# Side-chain swaps in a nanobody against a Fructobacillus acetyltransferase

Target acetyltransferase: MTITAKPGFFYYEQDGEKMGEVSYLTEDHGQVFTLYHTYVDPSLRGQNIAKNLVDAVVEKARNENKKVRPACRYAAVLFRRFPDDYADVALPAAEGHNKDSSAT

Starting nanobody (VHH): QVQLQESGGGLVQPGGSLRLSCAASGFTSRNLYMYWVRQAPEKGLEWVSTIDLKDSSTYYKDSVKGRFTVSRDNAKNTLYLQMNSLKPEDAAQYYCATTGQRGGRHEPYRGQGTQVTVSS

Predicted starting complex, target first:
Amino acid sequence: MTITAKPGFFYYEQDGEKMGEVSYLTEDHGQVFTLYHTYVDPSLRGQNIAKNLVDAVVEKARNENKKVRPACRYAAVLFRRFPDDYADVALPAAEGHNKDSSAT
Amino acid sequence: QVQLQESGGGLVQPGGSLRLSCAASGFTSRNLYMYWVRQAPEKGLEWVSTIDLKDSSTYYKDSVKGRFTVSRDNAKNTLYLQMNSLKPEDAAQYYCATTGQRGGRHEPYRGQGTQVTVSS
Repeated sequence: MTITAKPGFFYYEQDGEKMGEVSYLTEDHGQVFTLYHTYVDPSLRGQNIAKNLVDAVVEKARNENKKVRPACRYAAVLFRRFPDDYADVALPAAEGHNKDSSAT
Repeated sequence: QVQLQESGGGLVQPGGSLRLSCAASGFTSRNLYMYWVRQAPEKGLEWVSTIDLKDSSTYYKDSVKGRFTVSRDNAKNTLYLQMNSLKPEDAAQYYCATTGQRGGRHEPYRGQGTQVTVSS
């Protein structure tokens, strides 16, 4: 599995085609990565690709002594399900007050 | 192909309000999120808000939580950012963006942006 780092995102390629990615922005005077986007092609479900992408951001944060704030659903759920695995970097999820799809 | 156009920016006094719109077309079932980012002069791009297109969960940068509200009109494929209690530090070019396209570009599609200026 090949995960490639670029400024502000990591992505996964399969046979030269980008099939998954995670995006983040550096905030709080360089101290926080806000992870705001995770995508994996549906054909790759069950292969742990999304977790591996998030873990790449987490490892970068560890190496740079930074924290990670989940701001997309996948990352928020991942940190909540495995709190001990991310305790050293995890900040509370960035959540709004509205989770309803009918909000206009 | 996704196309995004932001509107609704302008000049407002501190404490004022603006409502930004993002007209979107070309979405597929693979577009999973929309989000707002902003860029002030001589600063990097800054994340503001995300909405999950599947379940409408919303996420906000801490400094705007309670003041900004992201929403969408599902029938019109339009994303809104209601900005209340605006502060000088909110002044920026605002962009809406989306990601999650299969096999396509991995950089977010974003529009040309709309300028928000906050001055007394």

The site covered a run of target strands carrying F9, E21, Y36, H37 and Y39, the segment from A71 into the helix at R73, and a loop at P92 to H97. In the starting nanobody, CDR1 lay against target H37 and Y39, CDR2 met target R73 and the loop, and CDR3 reached toward target F9 and E21. The framework joined in too, with W47 against the strands and K61 paired with target E27.

All the structures and binding outcomes here came from prediction, and none was measured. Numbering is sequential along each chain and follows no antibody scheme.

## CDR2 and the target's R73

The first design, S56→P + Y59→E, was built from the starting nanobody and was predicted to be the weaker binder. In CDR2, Y59 had rested against target A71, C72, A94 and E95 and hydrogen-bonded to the backbone of R73, while S56 only grazed the target. The variant could not be placed with confidence. Trading a well-packed ring for a charge was a plausible cause, but proline could also have distorted the loop.

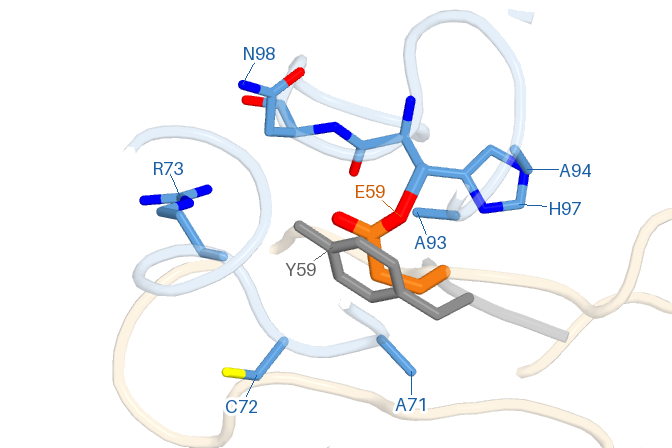
Binder Y59→E near target A71, C72, R73 and A94, with the old side chain gray, the new one orange and target residues blue. Each close-up shows one of several predicted models, with close polar atoms joined by dashes; the text counts only contacts that most of the models share.

The D52→Y + G104→N change helped predicted binding, and this design became the current lead. D52 in CDR2 had only brushed target R73, whereas tyrosine lay against it, as aromatic rings often do with arginine. Binder T50 gained a hydrogen bond to the target's A71 backbone, although W47 lost some packing. Position 104 in CDR3 made no steady contact before or after, so tyrosine was the likelier contributor, but the swaps were not separated.

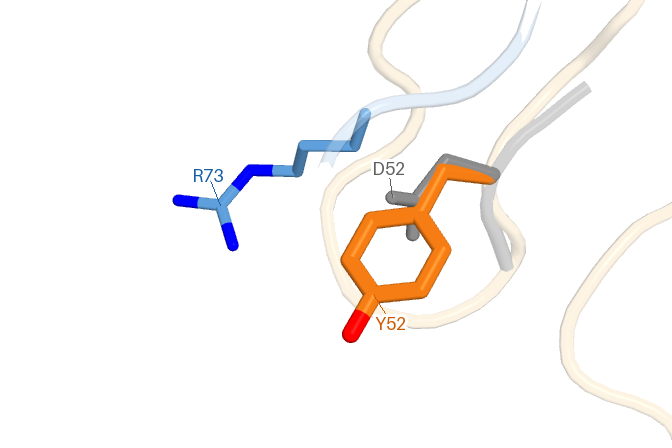
Binder D52→Y beside target R73.

S57→I left the modelled hold on the target looser than the current lead's. The CDR2 serine had sat at the edge of target R73. Isoleucine packed against target N98 instead, and the bond from binder T50 to target A71 disappeared. The added bulk may have nudged CDR2 out of a better position.

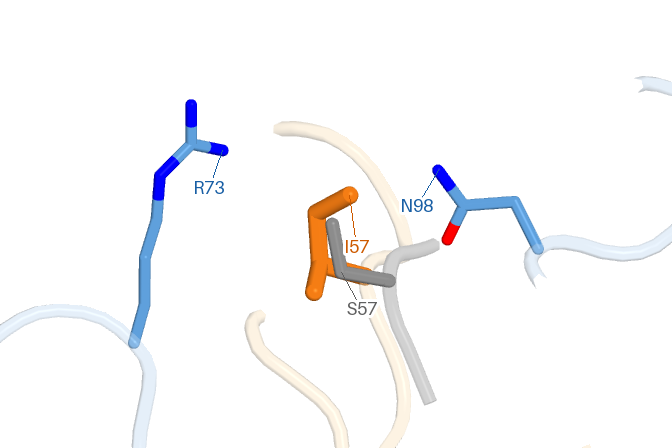
Binder S57→I with target R73 and N98.

When the binder carried Y52→D + G100→Y, its predicted affinity fell sharply, and no reliable pose emerged. This took the ring away from target R73 and put a large side chain on a CDR3 glycine that had just reached target E21. Position 100 may have lacked room or needed glycine's flexibility, though this pair alone could not assign the blame.

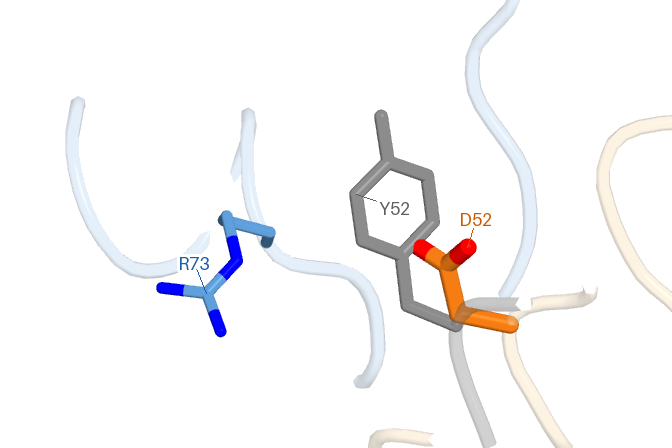
Binder Y52→D beside target R73.

## CDR1, CDR3 and the strand around target H37

L32→F + H106→E gave a worse predicted binder. Phenylalanine in CDR1 leaned on target Y39 just as leucine had, finding no new partner. In CDR3, a glancing contact between H106 and target P7 became an equally faint one with F9, while binder W47 regained packing on target L25 and Y36. These contacts did not explain the drop.

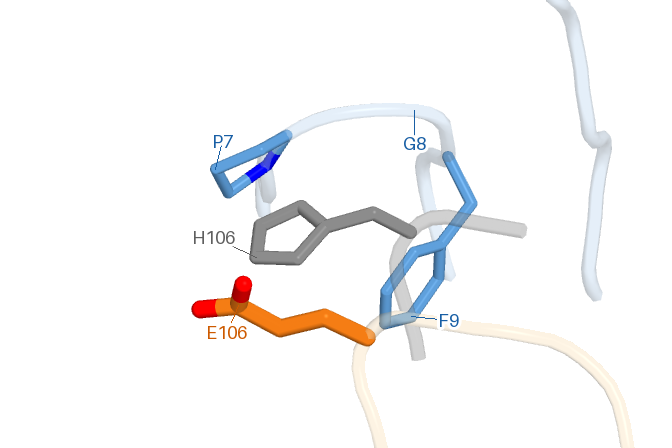
Binder H106→E near target P7, G8 and F9.

The Y33→F + T58→S design, made from the current lead, was computed to be much the weaker binder and had no dependable pose. Y33 in CDR1 had packed against target H37 and C72 and hydrogen-bonded to the R73 backbone, and phenylalanine lacks the hydroxyl for such a bond. T58 in CDR2 had bonded to target G96 backbone to backbone, which serine could in principle preserve. That made the missing hydroxyl the main suspect.

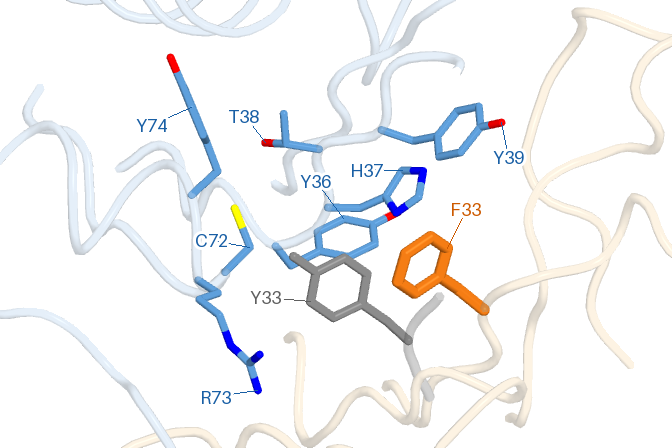
Binder Y33→F among target H37, Y39, C72 and R73.

The D55→S + T99→L swaps hurt predicted binding. D55 in CDR2 had formed a salt bridge with target R73, and the short, uncharged serine kept no steady contact. Leucine in CDR3 still packed against target H37, as threonine had. The bridge from binder K61 to target E27 also went, so lost charge pairing was a reasonable explanation.

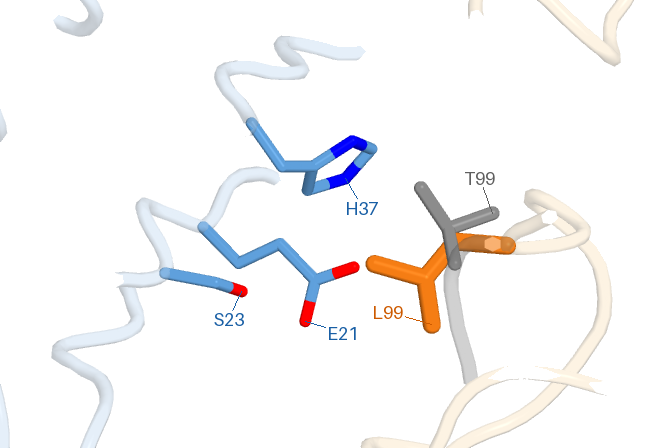
Binder T99→L with target E21, S23 and H37.

L32→Y + Y33→L loosened the predicted grip. The new Y32 reached target H37 as well as Y39, but L33 kept only H37, giving up target C72 and the bond to the R73 backbone. The nanobody shifted, and its Y52 and S57 picked up hydrogen bonds to target R73 while its Y35 and T50 lost theirs to target H37 and A71. A tyrosine one position over apparently could not stand in for the original.

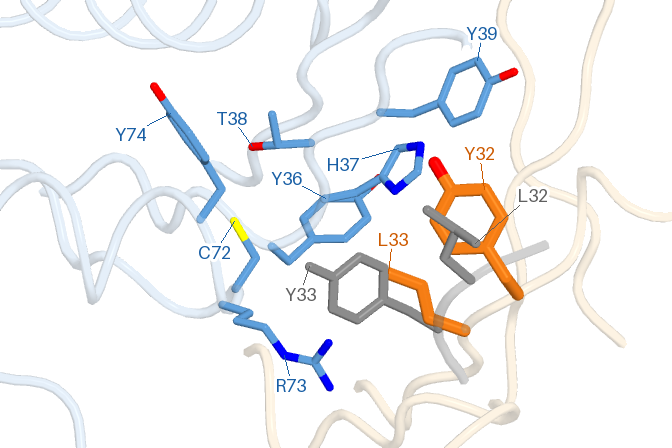
Binder L32→Y + Y33→L near target H37, Y39, C72 and R73.

With D55→E + P108→N, expected affinity dropped steeply, and the complex could not be modelled with confidence. Glutamate kept the charge that had paired with target R73 but lengthened its reach. Asparagine put a polar amide where the CDR3 proline had rested on target Y36. Poorer salt-bridge geometry, lost nonpolar packing or both could have been responsible.

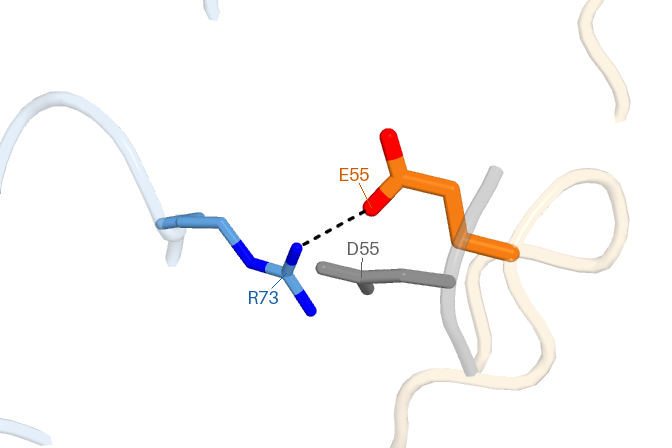
Binder D55→E beside target R73.

P108→M alone gave a far better predicted binder, which became the current lead. Methionine still packed against target Y36, and its flexible, sulfur-containing side chain generally suits an aromatic face. Binder R105 gained a salt bridge with target E21 and binder K65 met target A94, although some contacts were lost, including binder L32 on target Y39. The swap may have improved the fit directly, or removing proline may have let CDR3 settle differently.

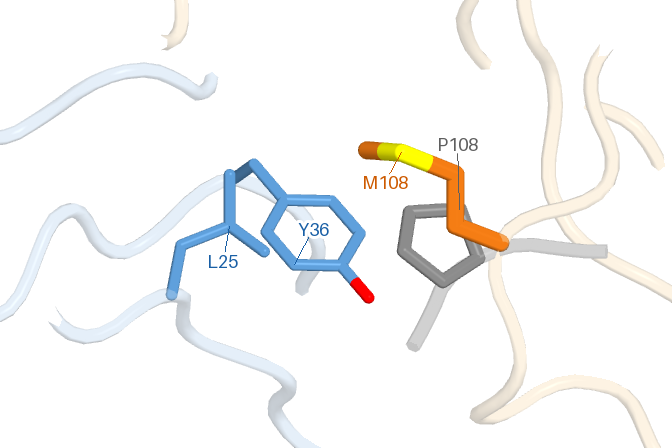
Binder P108→M with target L25 and Y36.

## The CDRs from target R73 across to E21

The T50→F + T99→N design was built on that lead and was predicted to bind far more weakly. Phenylalanine in CDR2 exchanged a hydrogen bond to the target's A71 backbone for packing on A71, C72 and R73, while N99 stayed against target H37. A few contacts appeared elsewhere, but binder R105 came away from target E21 and Y39. Extra packing seemingly did not repay the lost polar interactions.

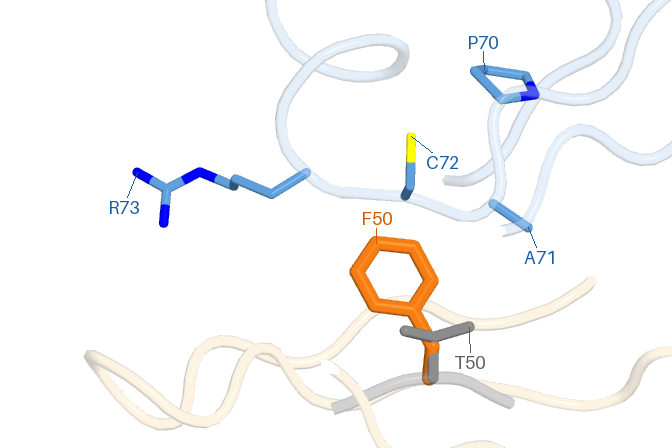
Binder T50→F with target P70, A71, C72 and R73.

The Y52→D + R105→T change was roughly neutral for predicted binding and was not carried forward. Aspartate packed against target R73 this time. Threonine in CDR3 replaced the salt bridge to target E21 with a hydrogen bond, and binder R30 and L32 took over on target Y39. Neither Y52 nor R105 was therefore indispensable here, which hinted that G100→Y had driven the earlier large loss.

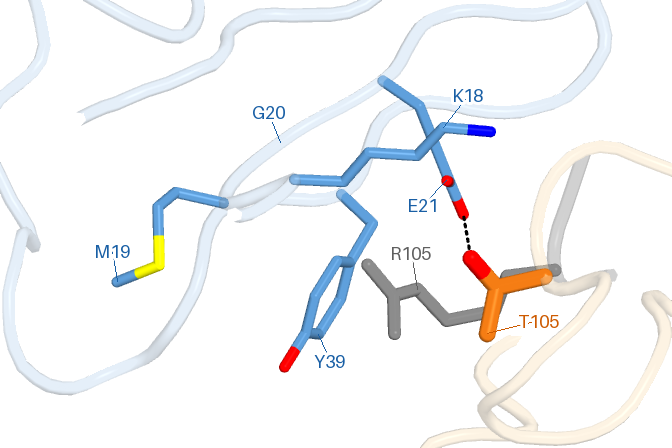
Binder R105→T near target K18, E21 and Y39.

R30→N + Y33→F left the computed hold far looser, with no trustworthy pose. R30 in CDR1 had only skimmed target Y39 and D41, whereas Y33 had packed against target C72 and R73 and bonded to the R73 backbone. Both designs containing F33 had now fared very poorly. That strengthened the case for a polar group there, although each included a second swap.

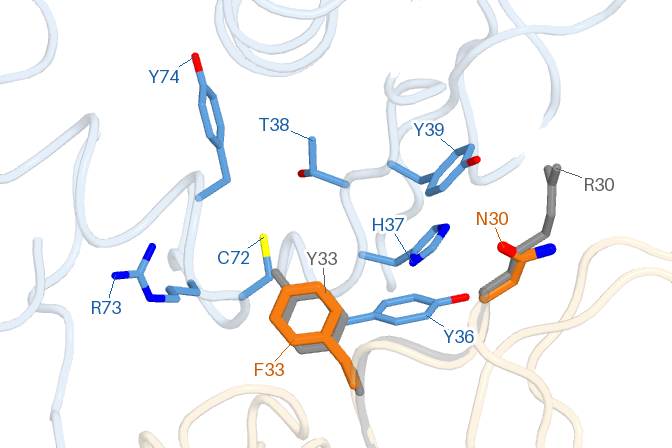
Binder R30→N + Y33→F, laid onto the earlier design's pose, near target H37, Y39, C72 and R73.

When the binder carried R30→K + D55→S, its predicted affinity fell a long way. Lysine kept the positive charge but found no steady partner, and serine reduced the salt bridge with target R73 to a passing touch. Binder R105 again lost target E21 and Y39. As a second loss involving S55, this suggested that the aspartate was worth keeping.

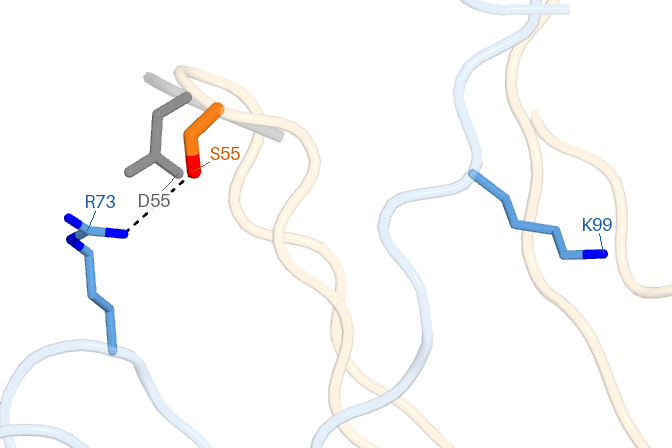
Binder D55→S with target R73 and K99.

## CDR3 near target F9, and CDR1 near target H37

H106→Y by itself made a worse predicted binder. In the current lead, this CDR3 histidine packed against target F9 and made a backbone hydrogen bond to target S23. Tyrosine gave up both to lie on target K18 and E21, and binder R105 lost its contacts with target E21 and Y39. The larger ring may have competed with its neighbor for the same patch.

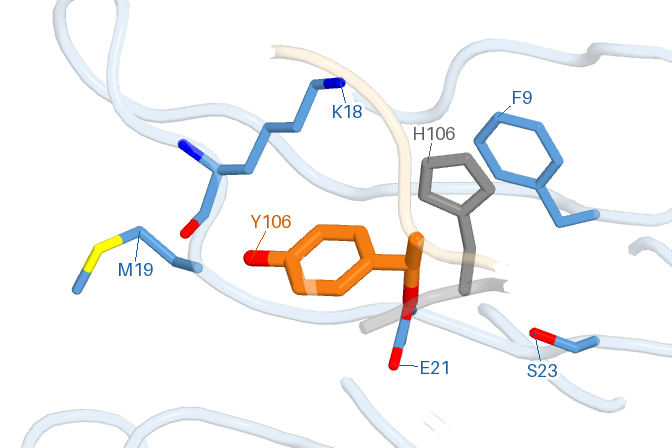
Binder H106→Y with target F9, K18, M19, E21 and S23.

The Y33→E + H106→Y design, built from the same lead, was the stronger predicted binder and replaced it. E33 traded the tyrosine's contacts at target C72 and R73 for a hydrogen bond to target H37, a natural partner for a carboxylate. Y106 now spread across target F9, Y11, K18 and E21 and retained the backbone bond to S23. Binder R105 still left target E21 and Y39, but binder R30 took over both, forming a salt bridge with the glutamate.

Since H106→Y alone had lost ground, Y33→E made the difference in this background, perhaps by letting CDR1 and CDR3 settle together. Whether it would have helped with H106 in place was not tested.

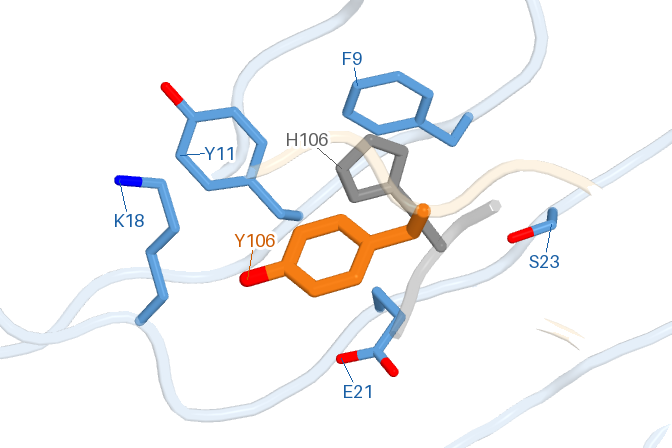
Binder H106→Y with target F9, Y11, K18, E21 and S23.

The E33→G swap badly hurt predicted binding. Without a side chain, position 33 lost its bond to target H37 and the pose moved. Binder Y35 picked up contacts with that histidine, but the bridge from binder R30 to target E21 broke. As a single swap, this was good evidence that E33 helped seat CDR1, though glycine's flexibility may have added to the damage.

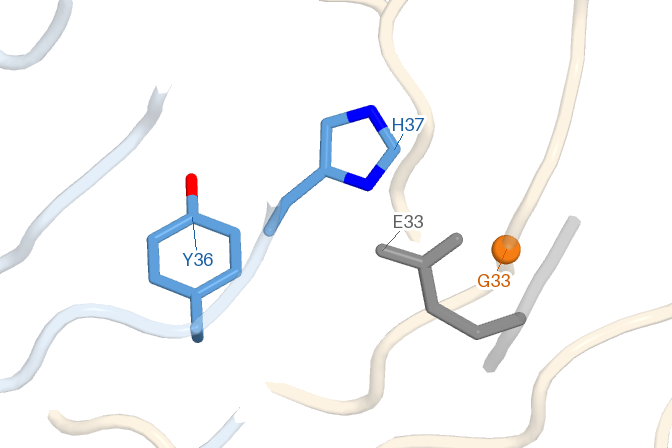
Binder E33→G with target Y36 and H37.

## The whole interface

The best design carried Y33→E + D52→Y + G104→N + H106→Y + P108→M. It was predicted to bind far better than the starting nanobody, with a confidently modelled interface.

Its sequence: QVQLQESGGGLVQPGGSLRLSCAASGFTSRNLEMYWVRQAPEKGLEWVSTIYLKDSSTYYKDSVKGRFTVSRDNAKNTLYLQMNSLKPEDAAQYYCATTGQRGNRYEMYRGQGTQVTVSS

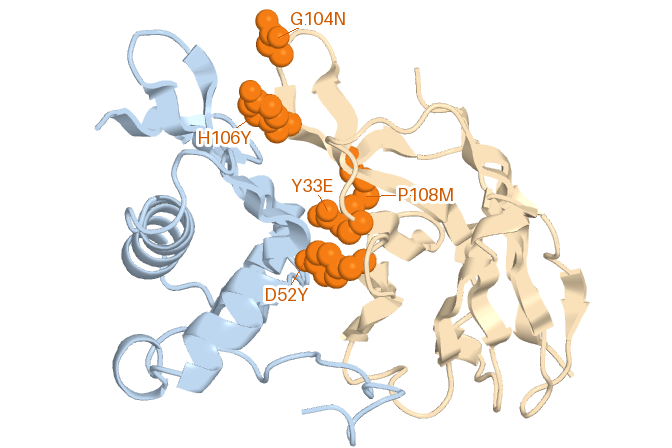
The whole final complex, with the target pale blue, the binder pale orange and the side chains that differ from the start as orange spheres.

Along the target's strands, the predictions favored methionine at binder 108 against target Y36, the clearest gain from a single swap. At binder 33 they favored a side chain able to hydrogen-bond, either tyrosine reaching the target's R73 backbone or glutamate reaching its H37. Tyrosine at binder 106, over target F9 and Y11, paid off only alongside E33. Target E21 appeared to want a polar partner, preferably from an arginine at binder 30 or 105, though a design with T105 did about as well as its lead.

Around target R73, the favored arrangement was binder D55 for the salt bridge, small polar residues at 50 and 57, and a useful but replaceable Y52. Binder Y59 and the framework's W47 supplied aromatic packing, T99 met target H37, and T58 and Y60 held the target's loop through backbone bonds.

The predictions argued most directly against glycine at binder 33 and isoleucine at 57. Less certainly, because the swaps came in pairs, they disfavored purely nonpolar residues at 33, replacing D55, a charge at 59, and large rings at 50 or 100. New packing often failed to make up for a lost hydrogen bond or salt bridge, so each swap was best judged by what happened across the whole interface.